# Substitutions in an antibody Fv against small nuclear ribonucleoprotein G

The target, small nuclear ribonucleoprotein G: MSKAHPPELKKFMDKKLSMKLNGGRHVQGILRGFDPFMNLVIDECVEMATSGQQNNIGMVVIRGSSIIMLEALQRV

The starting Fv: VH: EVQLVQSGAEVKKPGSSVKVSCKASGYTSTFSLMHWVRQAPGQGLEWIGEILLLNDKTKYNQKFKDRATLTVDKSTSTAYMELSSLRSEDTAVYYCARSDVSITPGAMGVWGQGTLVTVSS VL: DIQMTQSPSSVSASVGDRVTITCKASQSISNNLAWYQQKPGKSPKLLIYKGGNLASGVPSRFSDSGSGTDFTLTISSLQPEDFATYFCQQYARSPLTFGGGTKVEIK

Structure prediction before any mutation:
Amino acid sequence: MSKAHPPELKKFMDKKLSMKLNGGRHVQGILRGFDPFMNLVIDECVEMATSGQQNNIGMVVIRGSSIIMLEALQRV
Amino acid sequence: EVQLVQSGAEVKKPGSSVKVSCKASGYTSTFSLMHWVRQAPGQGLEWIGEILLLNDKTKYNQKFKDRATLTVDKSTSTAYMELSSLRSEDTAVYYCARSDVSITPGAMGVWGQGTLVTVSS
Amino acid sequence: DIQMTQSPSSVSASVGDRVTITCKASQSISNNLAWYQQKPGKSPKLLIYKGGNLASGVPSRFSDSGSGTDFTLTISSLQPEDFATYFCQQYARSPLTFGGGTKVEIK
């Protein structure tokens, strides 16, 4: 379950985000856009494997329903 | 079926600007990128930049950042690429091309027919 | 920037031959690679993307392999309509970059 009603996503535009997804997956990437349903366009997306391995995924759409946690890594 | 139809060939003088249009039929998703790619005569392909149709956010190849401007007019389904301060080495065929971020964000499945821009004195 | 090195620059082959084209990335791109075919006077046409996914209408004689930095495009039985130049392209990082091309000539 995503963190309910995060602050306005506009503040996070072009910031590097860390996201915890369903199934224990963790990804990081740059927010390039979003829609009203919190579907996110994430650029330079990297999956943070439990082994410590980082897998480059590239640009992806992350569905809002799959996001458990979202935080900015870059200080405002 | 999606088609991209570009404006006609242009002959320009050094120092001037060119604006190439790319009209799309059947936009199906706001999660689409419109890319611009050029090909000098007998040469390979060079990416200029992209615009995300969701929010008009652009990303440019650093080589072109100060000279290229990408825009979209959603009311006419037309993308534009403007290149300023033209030089002879800008002579090329300019392509628009579309990708769907949810499937293949940088793999360009639909291409316009190309627009020859010739820069000569 | 990620450099894409493509080889060979040209190949002459006969109809029915197996043709293999290679592409090497200067750093890992995982499977974020596309292959294009371009015929003279025409725009590029997407053949394959994201490791083995054939674009719509592309014949099954086209296949690819590889991950990370080393990739191949294979045409299992060359046809007359396959006379063209082929490009690889990475889309893992901006700027998007293309290989230098491989011209396939029918002998």

The site lay mostly on the target's strands, where hydrophobic Val41, Met59, Val60 and Val61 were flanked by charged Arg32, Asp35 and Asp43. VH supplied most of the starting interface, with CDR-H1 and CDR-H3 covering the hydrophobic residues and CDR-H2 running along target Arg32 to Phe34. All structures and changes in binding described here were computed predictions, and none was measured experimentally.

Residues are numbered sequentially along each chain, without an antibody numbering scheme, and binder residues are marked VH or VL. Each trial was built on and compared with the parent sequence, meaning the best design up to that point.

Trial 1. VH Lys59 to Asn replaced a CDR-H2 lysine that formed a salt bridge with target Asp43 and lay against the like-charged target Arg32. The variant ranked worse. Asparagine made no lasting contact, and a hydrogen bond from VL Asn32 to the backbone of target Ile57 also disappeared. The salt bridge and packing probably outweighed any repulsion from the arginine.

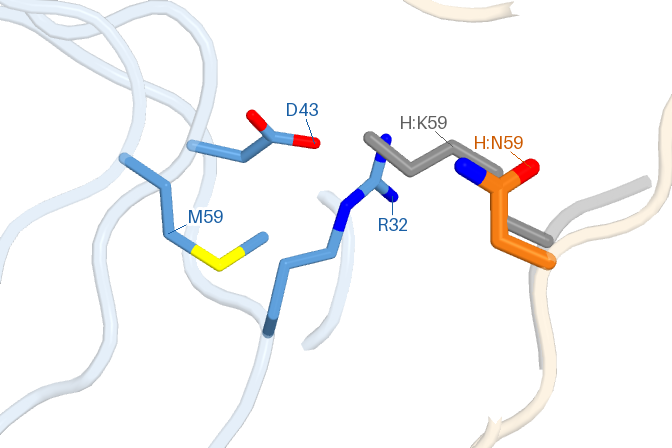
VH Lys59 to Asn, with the old side chain gray, the new one orange, and target Arg32, Asp43 and Met59 blue. In every panel, a dashed line is a polar contact in that particular model; the text counts only contacts that most of the models share.

Trial 2. VH Leu33 to Pro changed a CDR-H1 residue resting on target Met59. The predicted loss was large, and the Fv could no longer be placed reliably on the target. Proline is shorter than leucine and restricts the backbone, so it may have disturbed both the packing and the local fold.

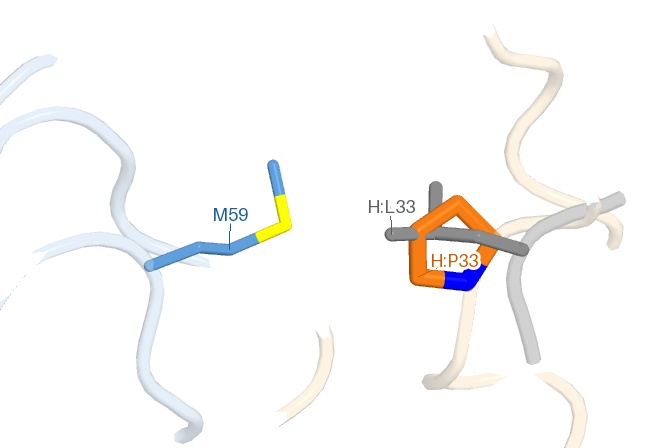
VH Leu33 to Pro beside target Met59.

Trial 3. VH Phe31 to Lys, VH Leu33 to Glu and VH Pro105 to Thr were made together. The phenylalanine had touched target Asp35, Val41 and Val61, and the other two had touched target Met59. This variant came out far behind in the prediction, with no dependable binding orientation. Putting charges on a hydrophobic surface was a likely cause, although the individual effects could not be separated.

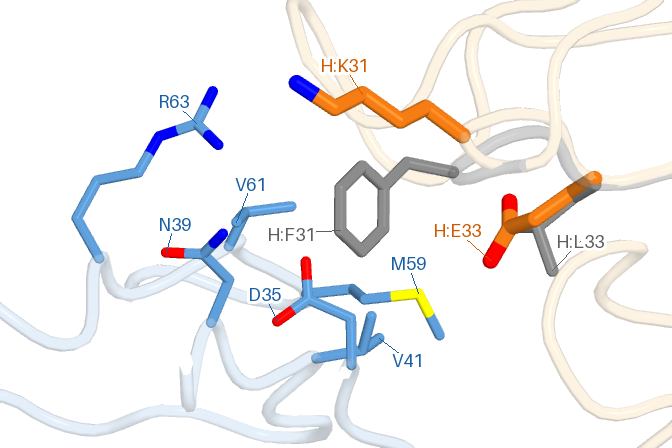
VH Phe31 to Lys and VH Leu33 to Glu, laid onto the parent's pose, with target Asp35, Asn39, Val41, Met59, Val61 and Arg63.

Trial 4. VL Ser30 to Lys altered a CDR-L1 residue that only grazed target Asn56. The modelled interaction got weaker. Lysine brushed target Glu47 and Asn56 without forming a salt bridge, and these faint contacts did not explain the decline.

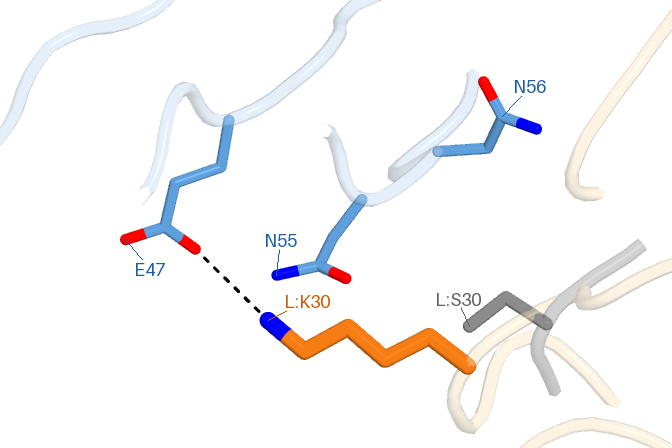
VL Ser30 to Lys near target Glu47, Asn55 and Asn56.

Trial 5. VH Val101 to Ile added one carbon to a CDR-H3 side chain lying against target Met59, Val60 and Val61. The substitution was expected to enhance affinity and entered the parent sequence. Isoleucine kept those contacts and also reached target Val41, although VL Asn32 lost its hydrogen bond to target Ile57. The larger side chain probably filled the hydrophobic patch more fully.

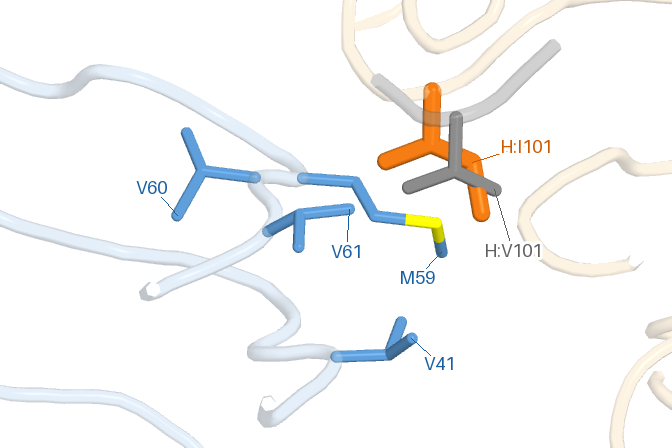
VH Val101 to Ile with target Val41, Met59, Val60 and Val61.

Trial 6. VL Ser94 to Gly removed a CDR-L3 side chain that had no persistent contact with the target. The ranking was essentially unchanged, and the parent sequence was kept. Glycine made no steady contact either, suggesting that this position contributed little.

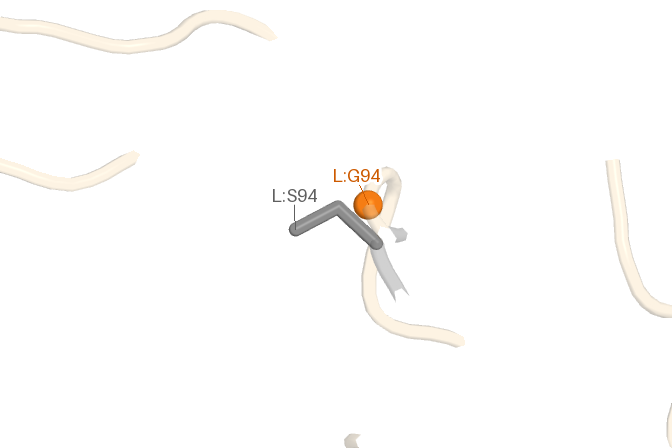
VL Ser94 to Gly, with no target residue near enough to draw.

Trial 7. VH Glu50 to Pro replaced a CDR-H2 residue that, in the current parent sequence, formed a salt bridge with target Arg32. The variant ranked far worse. Proline did not engage the target, and VH Leu52 and VH Lys59 both stopped packing against that arginine. These wider changes suggested that proline had distorted the backbone supporting CDR-H2.

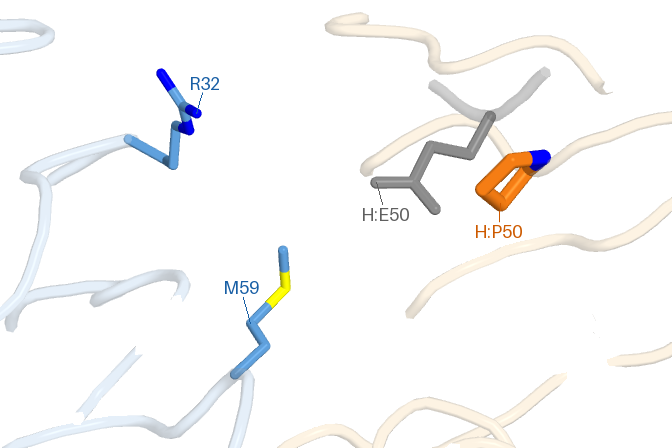
VH Glu50 to Pro with target Arg32 and Met59.

Trial 8. VL Asn32 to His changed a CDR-L1 residue in light contact with target Asn56, Ile57 and Gly58. The prediction stayed about level, and histidine was not retained. It packed against target Ile57 and hydrogen bonded to its backbone, but these added contacts apparently offered little net benefit.

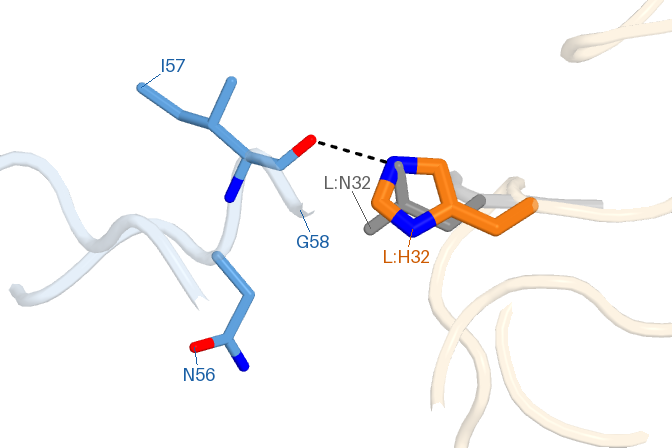
VL Asn32 to His beside target Asn56, Ile57 and Gly58.

Trial 9. VH Ile101 to Leu rearranged the branching of the side chain covering target Val41, Met59, Val60 and Val61. The two ranked about equally, so isoleucine stayed. Leucine kept all of these partners except Val60, while VH Leu52 lost its packing against target Arg32. Hydrophobic bulk seemed to matter more here than exact shape.

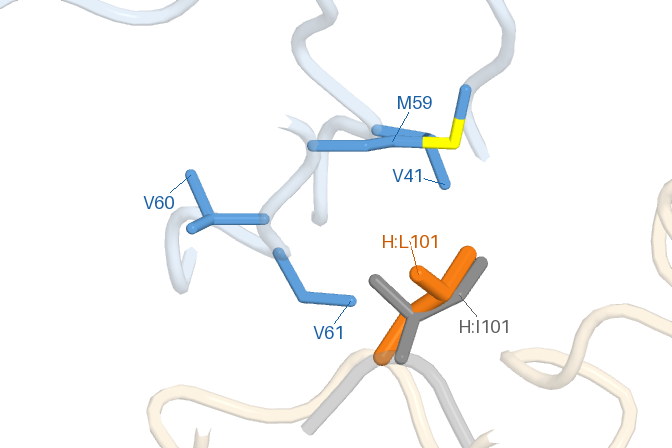
VH Ile101 to Leu with target Val41, Met59, Val60 and Val61.

Trial 10. VL Asn32 to Ser shortened the residue skimming target Asn56, Ile57 and Gly58. Predicted affinity hardly moved, and asparagine remained. Serine skimmed the same residues. Elsewhere, VH Phe31 lost its packing on target Asn39, and target Arg32 lost its salt bridge with VH Glu50 and its packing with VH Lys59. That bridge thus appeared dispensable, supporting a backbone explanation for trial 7.

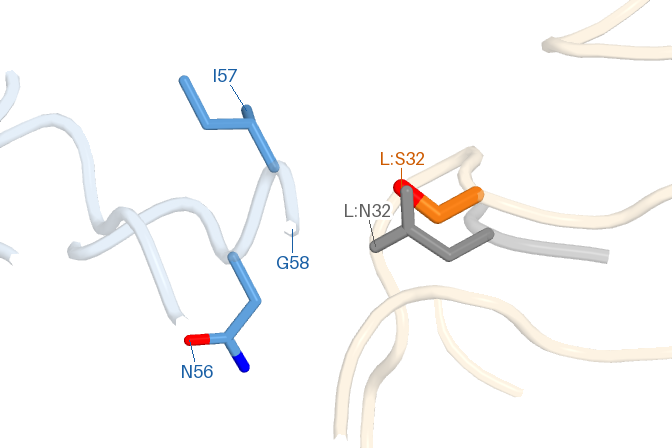
VL Asn32 to Ser beside target Asn56, Ile57 and Gly58.

Trial 11. VH Asn55 to Tyr replaced a CDR-H2 residue hydrogen bonded to the backbone of target Arg32. The change was expected to reduce affinity. Tyrosine lay against target Gly33 and Phe34 and hydrogen bonded to the latter's backbone. However, VH Leu54 lost its packing on target Gly33, VH Phe31 its packing on target Asp35, and VH Glu50 its salt bridge. The ring may have made its contacts by crowding out its neighbours.

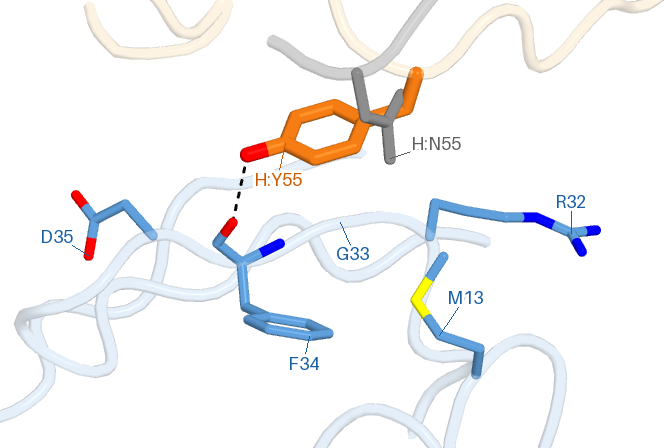
VH Asn55 to Tyr with target Met13, Arg32, Gly33, Phe34 and Asp35.

Trial 12. VH Gly106 to Arg put a long side chain at a CDR-H3 position that had no stable target contact. The result was a predicted gain, and arginine was carried forward. It formed a salt bridge with target Asp43 and packed against target Met59. The benefit could have come from the charge, the added surface, or a less flexible loop once glycine was gone.

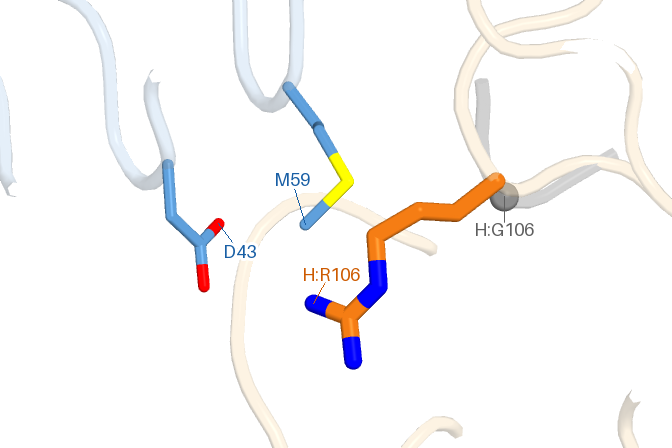
VH Gly106 to Arg with target Asp43 and Met59.

Trial 13. VH Lys57 to Tyr changed a CDR-H2 residue leaning on target Met13. The variant ranked alongside the parent sequence and was set aside. Tyrosine packed against and hydrogen bonded to target Arg32, but VH Lys59 lost its bridge to target Asp43 and VH Ile101 its packing on target Val41. The changes may have cancelled out.

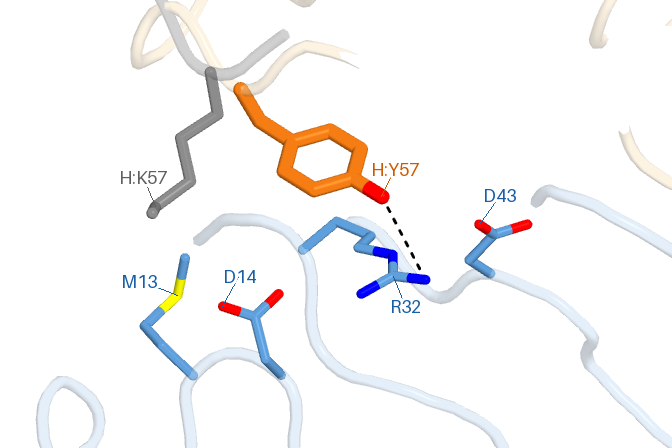
VH Lys57 to Tyr with target Met13, Asp14, Arg32 and Asp43.

Trial 14. VH Ile101 to His, VH Arg106 to Val and VL Lys50 to Tyr were combined. The isoleucine had covered the hydrophobic patch, the arginine had engaged target Asp43 and Met59, and the lysine had grazed target Ile57. The modelled interaction became much weaker, leaving no trustworthy arrangement of the complex. A polar histidine on the patch was a plausible cause, but no substitution here was tested alone.

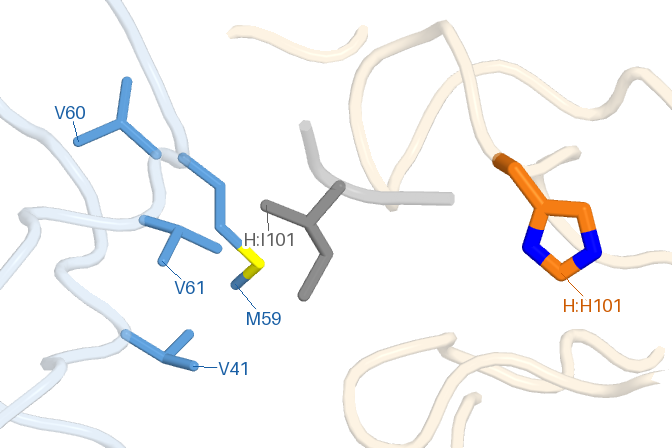
VH Ile101 to His, laid onto the parent's pose, with target Val41, Met59, Val60 and Val61.

Trial 15. VL Ser30 to His replaced a serine that by now packed against target Asn56 and hydrogen bonded to its backbone. No clear change was predicted, and serine stayed. Histidine only brushed that asparagine, so the hydrogen bond probably counted for little.

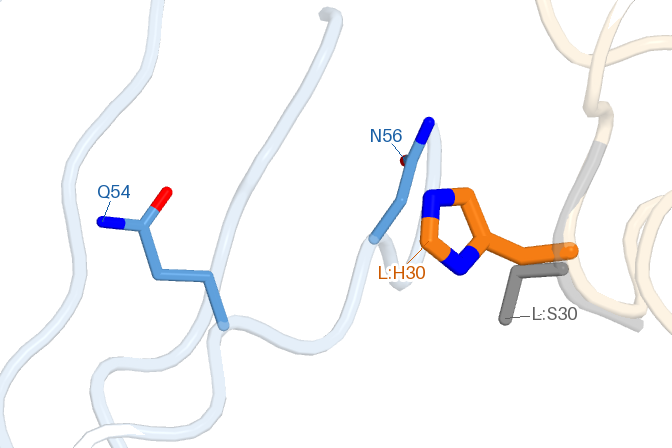
VL Ser30 to His near target Gln54 and Asn56.

Trial 16. VH Ser102 to Glu, VH Pro105 to Gly and VL Arg93 to His were made together. The serine had lightly touched target Val61 and Arg63, the proline had grazed target Met59, and the arginine had no steady partner. The variant came out ahead in the prediction and became the parent sequence. VH Glu102 packed against target Val61 and formed a salt bridge with target Arg63, VL His93 hydrogen bonded to target Glu44, and VH Gly105 still grazed target Met59. The new polar pairs may have outweighed the lost packing of VH Phe31 on target Asp35 and VH Ile101 on target Val41, though no single substitution could be credited.

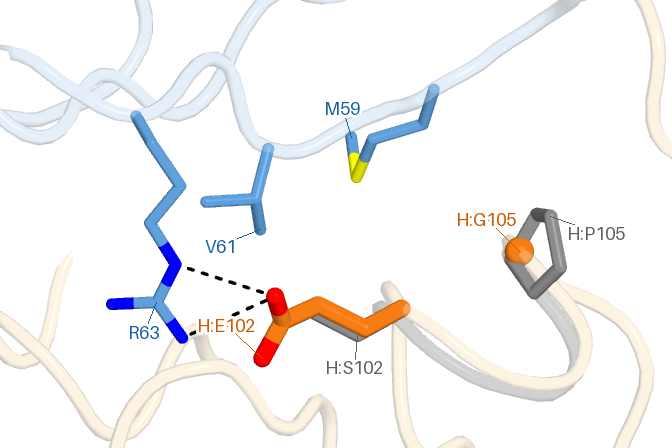
VH Ser102 to Glu and VH Pro105 to Gly with target Met59, Val61 and Arg63.

Trial 17. VL Lys50 to Phe changed the CDR-L2 residue that just reached target Ile57. The outcome was neutral in the prediction, and lysine was kept. The ring settled against that isoleucine, a chemically suitable pairing that was perhaps too peripheral to matter.

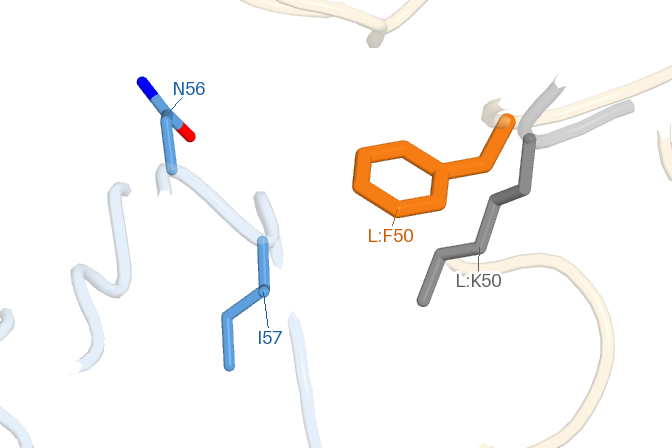
VL Lys50 to Phe beside target Asn56 and Ile57.

Trial 18. VH Arg106 to Asn replaced the residue paired with target Asp43 and packed against target Met59. The variant ranked about the same, and arginine remained. Asparagine made no salt bridge and only brushed the methionine. The predicted gain in trial 12 therefore probably owed less to charge than to replacing glycine with a side chain.

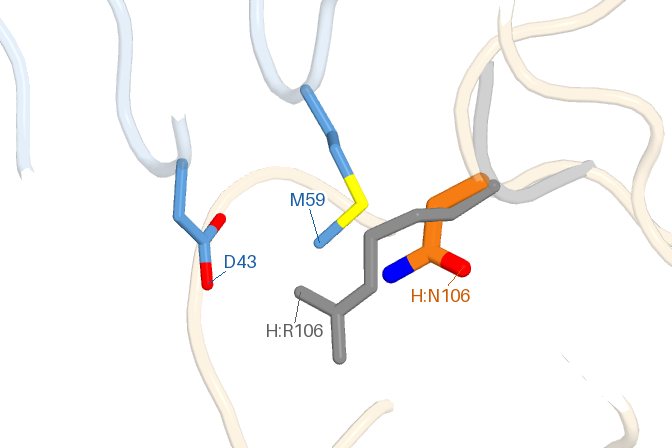
VH Arg106 to Asn with target Asp43 and Met59.

The best design overall came from trial 16. It carried VH Val101 to Ile, VH Ser102 to Glu, VH Pro105 to Gly, VH Gly106 to Arg and VL Arg93 to His. It ranked far better than the starting Fv, and its interface was predicted with confidence.

The final Fv: VH: EVQLVQSGAEVKKPGSSVKVSCKASGYTSTFSLMHWVRQAPGQGLEWIGEILLLNDKTKYNQKFKDRATLTVDKSTSTAYMELSSLRSEDTAVYYCARSDIEITGRAMGVWGQGTLVTVSS VL: DIQMTQSPSSVSASVGDRVTITCKASQSISNNLAWYQQKPGKSPKLLIYKGGNLASGVPSRFSDSGSGTDFTLTISSLQPEDFATYFCQQYAHSPLTFGGGTKVEIK

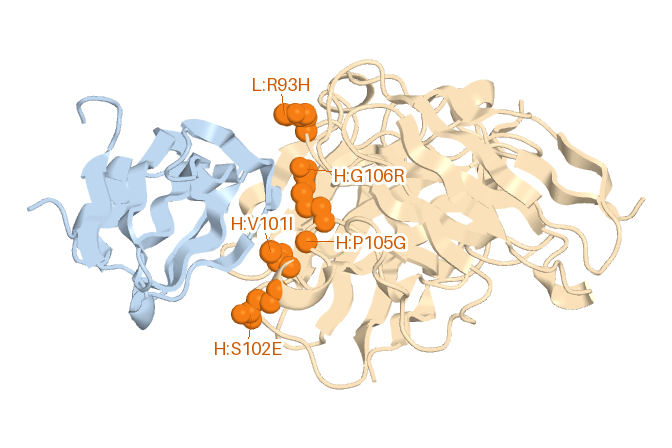
The whole final complex, with the target pale blue, the Fv pale orange, and side chains that differ from the start as orange spheres.

Against this target, the predictions favored hydrophobic cover for target Val41, Met59, Val60 and Val61. VH Phe31, VH Leu33 and VH position 101 supplied it, with isoleucine or leucine preferred to valine at 101. Beside them, VH Leu52 and VH Leu54 packed along the strands, and the compact VH Asn55 suited the target backbone better than tyrosine.

Around this core, the predictions favored complementary polar residues. Lysine ranked above asparagine at VH 59, facing target Asp43, while arginine and asparagine served about equally in place of glycine at VH 106. VH Glu102 facing target Arg63 and VL His93 facing target Glu44 were supported only as a set with VH Gly105.

The predictions disfavored proline at VH 33 or VH 50, lysine at VL 30, and combinations that put charged or polar residues on the hydrophobic patch. No single VL substitution ranked better, even when it added contacts, so a new contact alone was a poor guide to predicted affinity.